Side-chain replacements in a nanobody modelled against an SRPBCC family protein

Target, an SRPBCC family protein from Alphaproteobacteria: MTTIQKTVRINADIDSVWAKISDTAGISNLIGFLASSVQNGDTRTCTLDQGGELVEKIISVDPKLKRVMYSITKSPLNMEFHAASMQVNETENGSELVWTVDLLPPESVEHMEPMLAGACADMETTLAS

Starting nanobody (VHH): QVQLQESGGGLVQAGGSLRLSCAASGRTDSIRIVGWFRQAPGKEREFVAAIYWYTGFTKYVDSVKGRFTISRDNSKNTVYLEMNSLKPEDTAVYYCGALTGPGRLPLSVSEIDYWGQGTQVTVSS

Modelled complex:
Amino acid sequence: MTTIQKTVRINADIDSVWAKISDTAGISNLIGFLASSVQNGDTRTCTLDQGGELVEKIISVDPKLKRVMYSITKSPLNMEFHAASMQVNETENGSELVWTVDLLPPESVEHMEPMLAGACADMETTLAS
Amino acid sequence: QVQLQESGGGLVQAGGSLRLSCAASGRTDSIRIVGWFRQAPGKEREFVAAIYWYTGFTKYVDSVKGRFTISRDNSKNTVYLEMNSLKPEDTAVYYCGALTGPGRLPLSVSEIDYWGQGTQVTVSS
């Protein structure tokens, strides 16, 4: 099992960051390569700007923990397993997002990690706005 | 700041191939998307192809699909445009441009934060 973890430092207060992270239907507003996202109940469908879709199940949105957990159930990557959490924490000078992704097979890391890196780079800005 | 330098232009017969390079320097960690644009005499600069800096996702204008390939060499901070099956209508000055914030393809000219100087491609019939 392969785990990817990224930490994003955000120059904004935890409540404003959590408001954006907990708005799960709005994820495409935070990440440039997501052309759109729509959510019906706990099913979120993101359209990739290059083409293709990510279909995701929102597993939990926990305001006490300030944590979202989700899983990609359909994607171009043909993964056997995917689970991810987005944990928002307060820091001395702002906030941080800890984004953890567990996936199979291990070969999927080659494609998932660059996507996560690009998303984190955007979120440093879009979560602080 | 980001500096961009194009190279690889020239004169080629129709059906031929060229490879353009766009070398990035400066604050290259700020780059999110690099695109190739072209401008024929008397025409506006138009989008040709682009690549997301981190993910490698690409898009092309329809007229070059299957003929042109955009790519990035991670170790050299360089983006390439491999142009095959060139036609006289591909004759233009080719520019690379960089977007340094969140963005989406296709790019418009107005979204680009930094431009290279351009490189001339001439395709003879």
């Amino acid at each position: 099992m392969t785990t990817i973890q990224k930490t994003v430092r955000i120059n904004a207060d935890i409540d404003s960051v959590w408001a954006k992270i907990s708005d799960t239907a709005g994820i495409s507003n935070l990440i440039g390569f997501l052309a759109s996202s729509v959510q019906n109940g706990d099913t979120r469908t993101c359209t990739l700007d290059q083409g293709g879709e990510l279909v995701e199940k929102i597993i939990s949105v926990d305001p006490k923990l300030k944590r979202v957990m989700y899983s990609i159930t359909k994607s171009p990557l043909n993964m056997e397993f995917h689970a991810a959490s987005m944990q928002v924490n307060e820091t001395e000078n702002g906030s941080e997002l800890v984004w953890t992704v567990d996936l199979l097979p291990p070969e999927s890391v080659e494609h998932m990690e660059p996507m996560l890196a690009g998303a984190c780079a955007d979120m440093e800005t879009t979560l602080a706005s | 700041q980001v500096q961009l330098q194009e190279s690889g232009g020239g004169l080629v017969q129709a059906g031929g191939s060229l490879r353009l390079s766009c070398a990035a320097s400066g604050r290259t960690d700020s780059i999110r998307i690099v695109g190739w644009f072209r401008q024929a005499p008397g025409k506006e600069r138009e989008f040709v192809a682009a690549i997301y800096w981190y993910t490698g996702f690409t898009k092309y204008v329809d007229s070059v699909k299957g003929r042109f390939t955009i790519s990035r060499d991670n170790s050299k901070n360089t983006v390439y445009l491999e142009m095959n099956s060139l036609k006289p209508e591909d004759t233009a000055v080719y520019y690379c441009g960089a977007l340094t914030g969140p963005g989406r393809l296709p790019l418009s000219v107005s979204e680009i934060d930094y431009w290279g100087q351009g490189t001339q491609v001439t395709v003879s019939s």

The site on the target combines loops around Gly32 to Leu34 and Asp49 to Gln50 with a helical surface running from Pro114 to Thr126. It offers exposed backbone, hydrophobic side chains at Phe33 and Met115, and negative charges at Asp49 and Asp122. Both chains are numbered sequentially, without an antibody numbering scheme. All structures and outcomes are computed predictions of interface quality, and none has been tested experimentally. Each variant is compared with the parent sequence, meaning the best design up to that point.

The first variant carries p.Arg104Gln in CDR3. The nanobody's arginine hydrogen-bonds to the backbone of target Ser28, Gly32 and Leu34 and lies against Ala35 and Asp49. The result is a predicted loss. The variant cannot be placed on the target with confidence. Glutamine can donate hydrogen bonds, but it is shorter and uncharged, and probably serves this stretch of backbone less well.

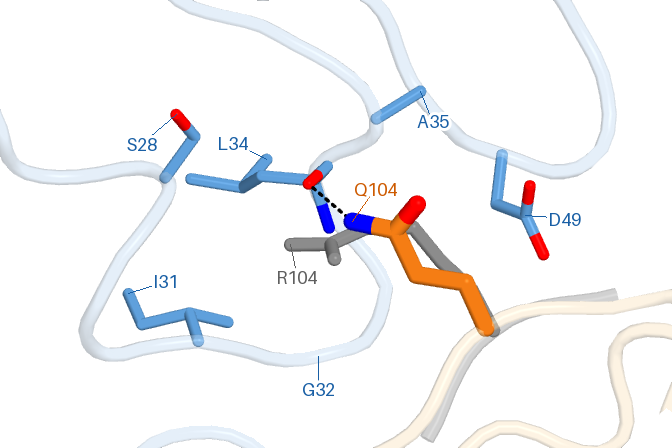
The p.Arg104Gln site with target Ser28, Gly32, Leu34 and Asp49, showing the old side chain in gray, the new one in orange and target residues in blue. Only one of the repeated predictions is pictured each time, with dashes for its possible hydrogen bonds; the text counts only contacts that most of the models share.

Nearby in CDR3, p.Pro102Val replaces a proline that rests against target Asp122 and Thr126. The prediction is essentially unchanged, and the parent sequence stays. Valine touches the same residues, suggesting that either compact nonpolar side chain can cover this part of the helix.

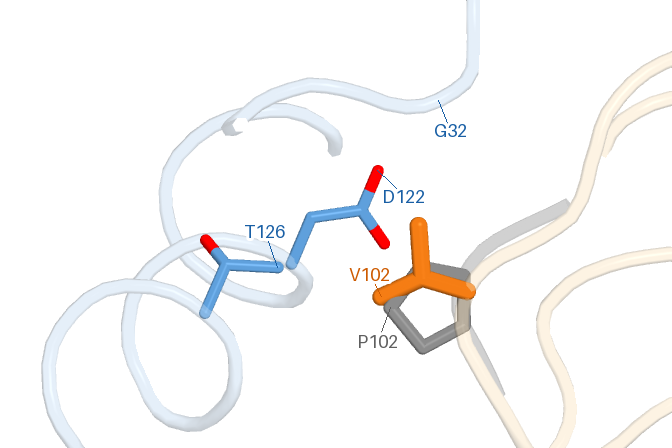
The p.Pro102Val site with target Gly32, Asp122 and Thr126.

With p.Arg104Ser, the arginine that reaches the target backbone at Ser28, Gly32 and Leu34 becomes a small polar residue. A large predicted loss follows. No reliable binding arrangement emerges, probably because serine has neither the reach nor the charge to engage that loop.

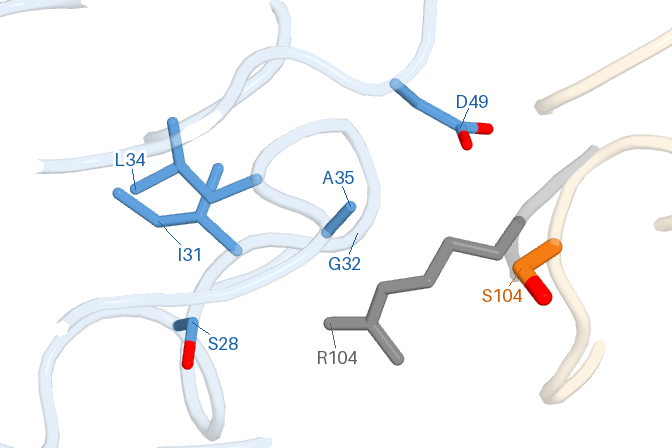
The p.Arg104Ser variant laid onto the parent pose, with target Ser28, Gly32, Leu34 and Asp49.

The replacement p.Leu105His alters a CDR3 residue whose backbone hydrogen-bonds to target Asp49. It brings a large predicted loss, and the position of the nanobody becomes uncertain. The original contact does not explain this, since histidine has the same backbone groups. Leucine may help to hold CDR3 in shape.

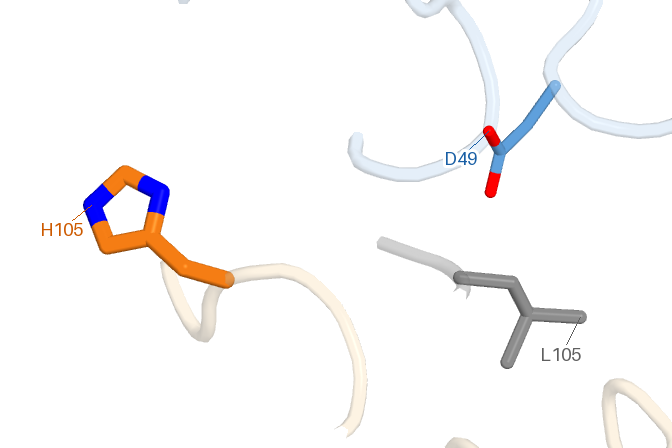
The p.Leu105His variant laid onto the parent pose, with target Asp49.

In p.Arg104Leu, a hydrophobic side chain takes the place of the arginine that bonds to the target loop and contacts Ala35 and Asp49. The predicted loss is large, with no dependable model of the complex. Leucine's side chain cannot donate hydrogen bonds and would probably leave the loop's carbonyl oxygens without a partner.

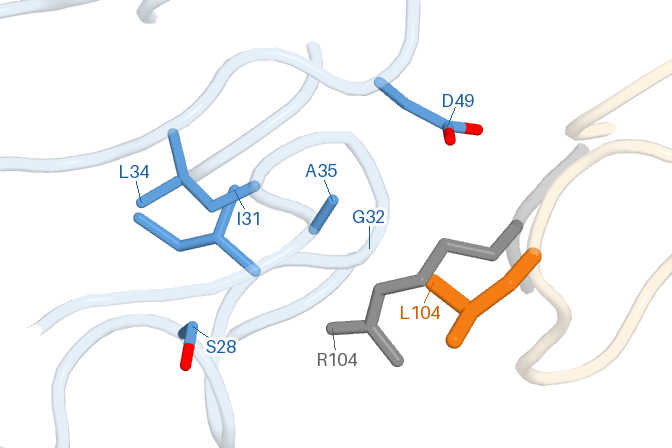
The p.Arg104Leu variant laid onto the parent pose, with target Gly32, Leu34, Ala35 and Asp49.

The replacement p.Arg104Lys exchanges the same arginine, with its bonds to target Ser28, Gly32 and Leu34, for the other long basic residue. This gives a predicted gain and becomes the parent sequence. Lysine keeps those backbone bonds, adds one to target Ile31 and sits against Gly32. It gives up the contacts with Ala35 and Asp49, while nanobody Lys59 loses its hydrogen bond and salt bridge to Asp49. Taken together, the variants at 104 suggest that the loop favors a positive charge on a long side chain, and that a compact ammonium group fits among its carbonyls better than guanidinium.

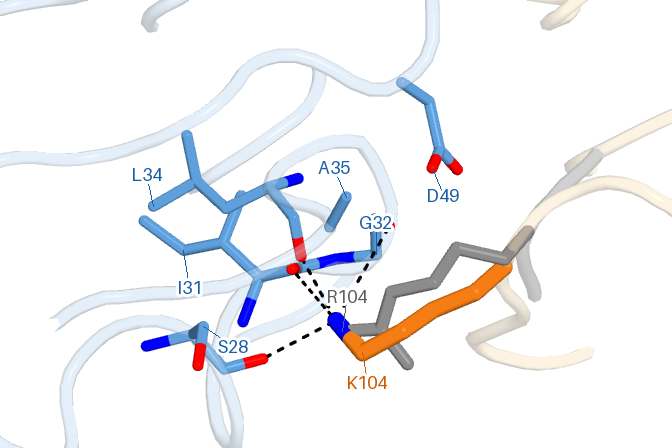
The p.Arg104Lys site with target Ser28, Ile31, Gly32 and Leu34.

In CDR2, p.Tyr52Ala shortens a tyrosine that lies against target Gly32, Phe33 and Asp49 and hydrogen-bonds to Asp49 and the Gly32 backbone. The outcome is a large predicted loss. The complex is no longer modelled with confidence. The ring and hydroxyl appear to bridge the target's loops in a way that a methyl group cannot.

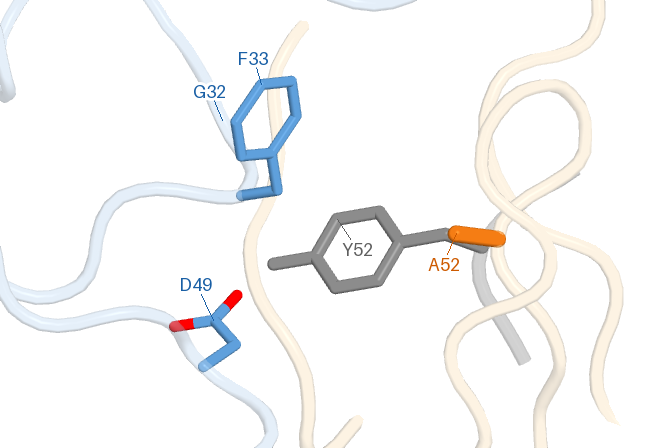
The p.Tyr52Ala site with target Gly32, Phe33 and Asp49.

Also in CDR2, p.Thr55Ala trims a threonine in contact with target Phe33 and Met115. A predicted gain results, and the replacement joins Lys104 in the parent sequence. Alanine touches only Phe33, so added contact does not account for the gain. A small nonpolar residue may simply sit more easily beside this hydrophobic patch than a branched, polar one.

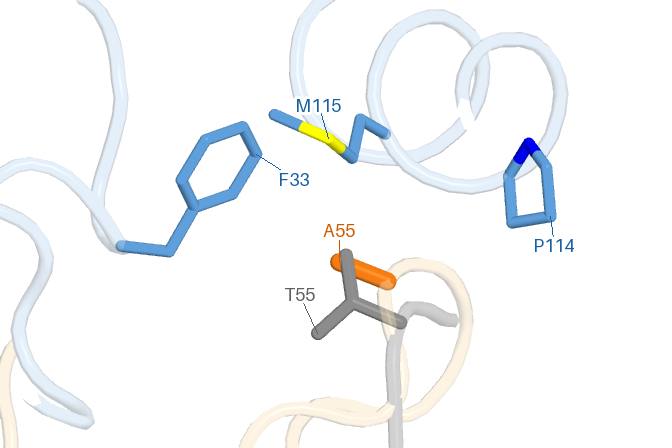
The p.Thr55Ala site with target Phe33, Pro114 and Met115.

The CDR3 replacement p.Pro106Asp changes a proline with no consistent contact with the target. It yields a predicted gain and is carried forward. Aspartate makes no consistent contact either, but nanobody Lys104 and Leu105 now rest against target Asp49. Lys104 loses its bonds to target Ser28 and Ile31, and nanobody Pro102 loses a contact with target Thr125. The effect is probably indirect, with removal of the proline letting CDR3 settle differently, although these contacts do not establish the cause.

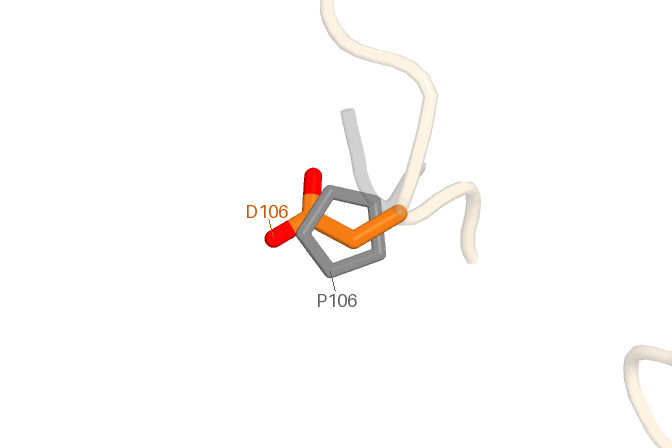
The p.Pro106Asp site, with no target residue near enough to be drawn.

The next variant, p.Ala55Phe, puts an aromatic ring where the nanobody's alanine touches target Phe33. It registers a predicted loss. Phenylalanine reaches target Pro114 and Met115 as well as Phe33, and nanobody Lys104 picks up target Ala35. However, nanobody Tyr52 loses its hydrogen bond and contact with target Gly32, and nanobody Phe57 separates from Phe33. The ring seems to displace more valuable neighbors, consistent with alanine also outperforming threonine here.

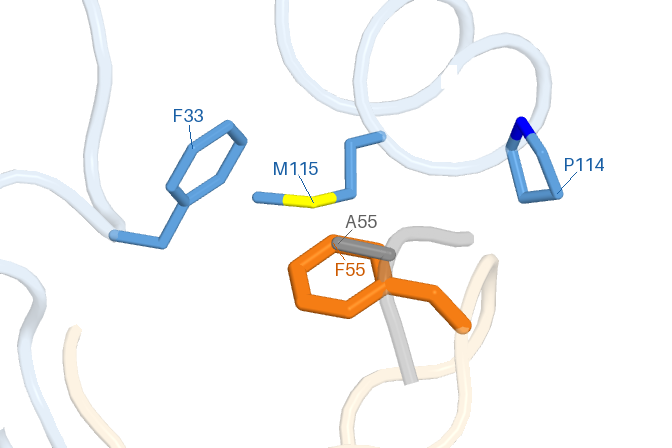
The p.Ala55Phe site with target Phe33, Pro114 and Met115.

Further along CDR3, p.Glu111Gln neutralizes a glutamate that has no lasting contact with the target. There is no appreciable predicted change, and the parent sequence is retained. Glutamine also stays clear of the target, so this charge seems to matter little.

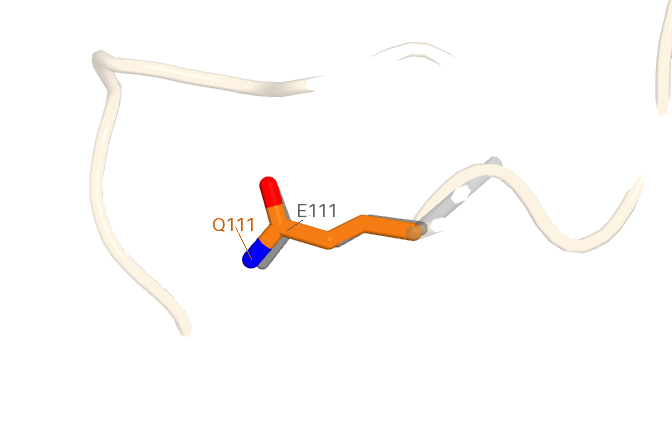
The p.Glu111Gln site, with no target residue near enough to be drawn.

The replacement p.Phe57Val removes a CDR2 ring that contacts target Phe33, Leu48, Gln50 and Met115. A large loss is predicted, and the variant finds no well-defined position on the target. Valine is hydrophobic but probably too small to span this broad, largely nonpolar surface.

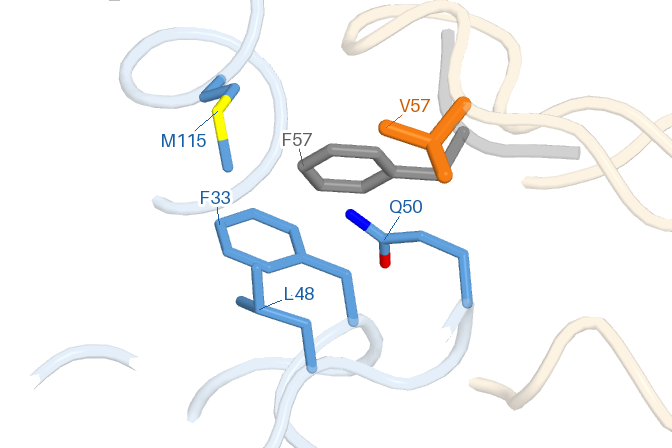
The p.Phe57Val site with target Phe33, Leu48, Gln50 and Met115.

In CDR1, p.Arg32Ile replaces an arginine that forms a salt bridge with target Asp122, lies against Ala121 and hydrogen-bonds to its backbone. This produces a predicted loss. Isoleucine keeps only the nonpolar contact with Ala121, while nanobody Pro102 regains target Thr125. That added contact apparently cannot make up for the missing charge pair and hydrogen bond.

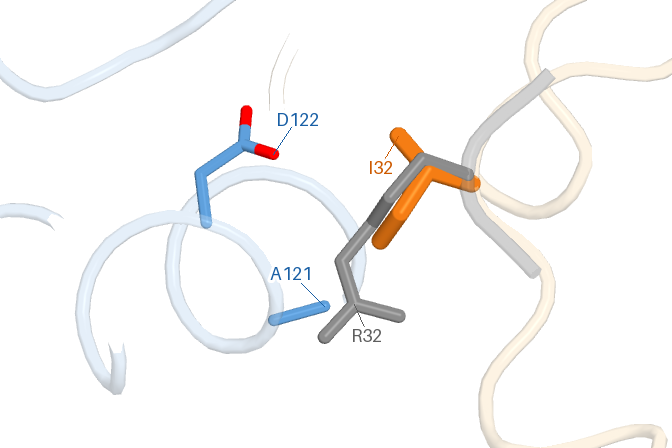
The p.Arg32Ile site with target Ala121 and Asp122.

With p.Tyr52Gly, the nanobody gives up the whole side chain that engages target Gly32, Phe33 and Asp49. The variant shows a large predicted loss. Glycine makes no steady contact, and the surrounding interface shifts. Nanobody Ala55 moves from target Phe33 to Met115, Pro102 touches target Thr125, and nanobody Asp106 comes close to the like charge of target Asp49. Together with the alanine variant, this suggests that the tyrosine both grips the target and positions its neighbors.

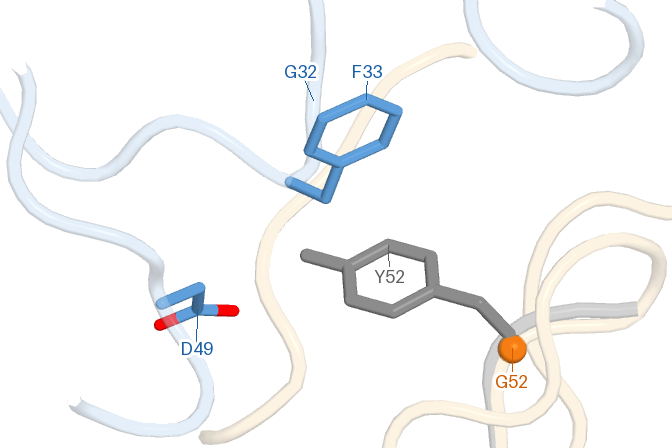
The p.Tyr52Gly site with target Gly32, Phe33 and Asp49.

The replacement p.Leu105Lys introduces a positive charge where the nanobody's leucine rests against target Asp49 and bonds to it through its backbone. The result is a large predicted loss. No trustworthy placement is obtained, despite the apparent opportunity for a salt bridge. Since histidine also fares badly, leucine's shape and nonpolar character may be what supports this part of CDR3.

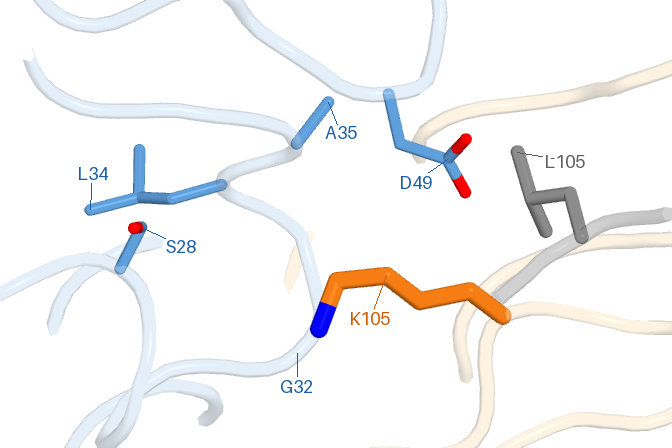
The p.Leu105Lys variant laid onto the parent pose, with target Gly32, Leu34, Ala35 and Asp49.

In CDR2, p.Tyr54Ser replaces a ring lying along target Ala117, Gly118 and Ala121. The predicted outcome is about level with the parent sequence, which is kept. Serine instead hydrogen-bonds to the backbone of target Pro114 and Gly118. These polar contacts plausibly offset the lost cover of the helix.

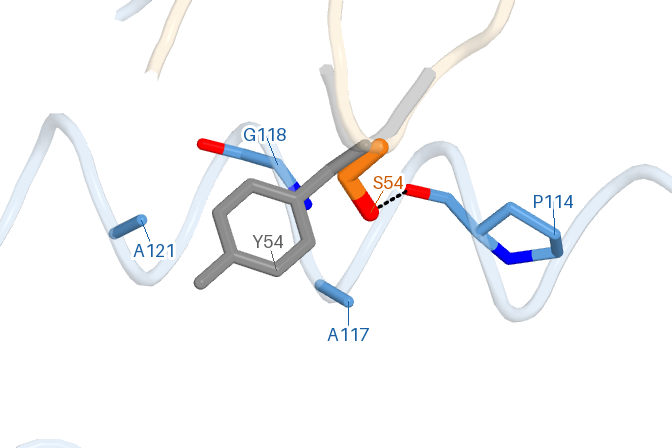
The p.Tyr54Ser site with target Pro114, Ala117, Gly118 and Ala121.

The replacement p.Gly103Ala adds a methyl group to a CDR3 glycine that only grazes target Gly32. It leads to a predicted loss. Alanine makes the same marginal contact, so the interface offers no direct explanation. Glycine may permit a backbone turn that helps to position nanobody Lys104.

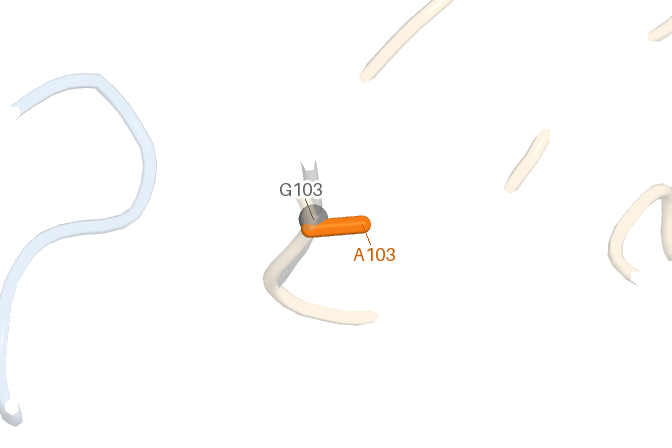
The p.Gly103Ala site, with no target residue near enough to be drawn.

The best design overall combines p.Thr55Ala, p.Arg104Lys and p.Pro106Asp. It represents a large predicted gain over the starting nanobody, and its interface is modelled with confidence.

Final nanobody: QVQLQESGGGLVQAGGSLRLSCAASGRTDSIRIVGWFRQAPGKEREFVAAIYWYAGFTKYVDSVKGRFTISRDNSKNTVYLEMNSLKPEDTAVYYCGALTGPGKLDLSVSEIDYWGQGTQVTVSS

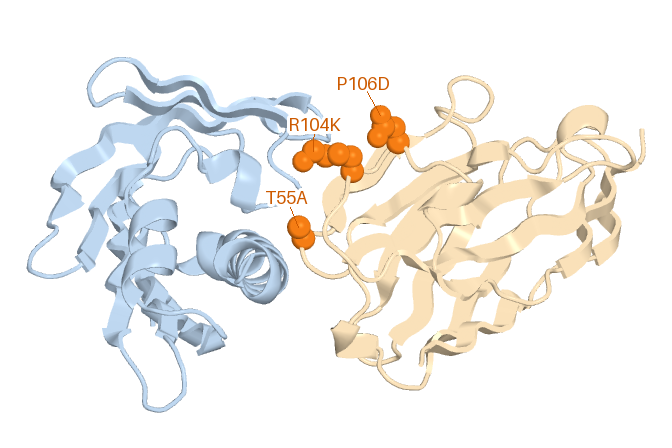
The final complex, with the target in pale blue, the nanobody in pale orange and the side chains that differ from the start as orange spheres.

The predictions favor a binder that holds the target's loops with a positive charge and aromatic rings. Nanobody position 104 needs a long basic side chain, preferably lysine, directed at the backbone of target Gly32 and Leu34. Tyr52 links target Gly32, Phe33 and Asp49, while Phe57 covers Phe33, Leu48, Gln50 and Met115. On the helix, the nanobody's Arg32 is favored opposite target Asp122. In the final model, nanobody Lys59 again forms a salt bridge with target Asp49 and the backbone of nanobody Thr58 bonds to target Gln50, though neither position is tested by replacement.

Around these anchors, the predictions favor a small residue at nanobody position 55, glycine at 103, leucine at 105 and aspartate over proline at 106. Positions 54, 102 and 111 tolerate the replacements tried. The changes to avoid are an uncharged residue at 104, small side chains at 52 or 57, a bulky ring at 55, histidine or lysine at 105, and loss of the charge at nanobody position 32.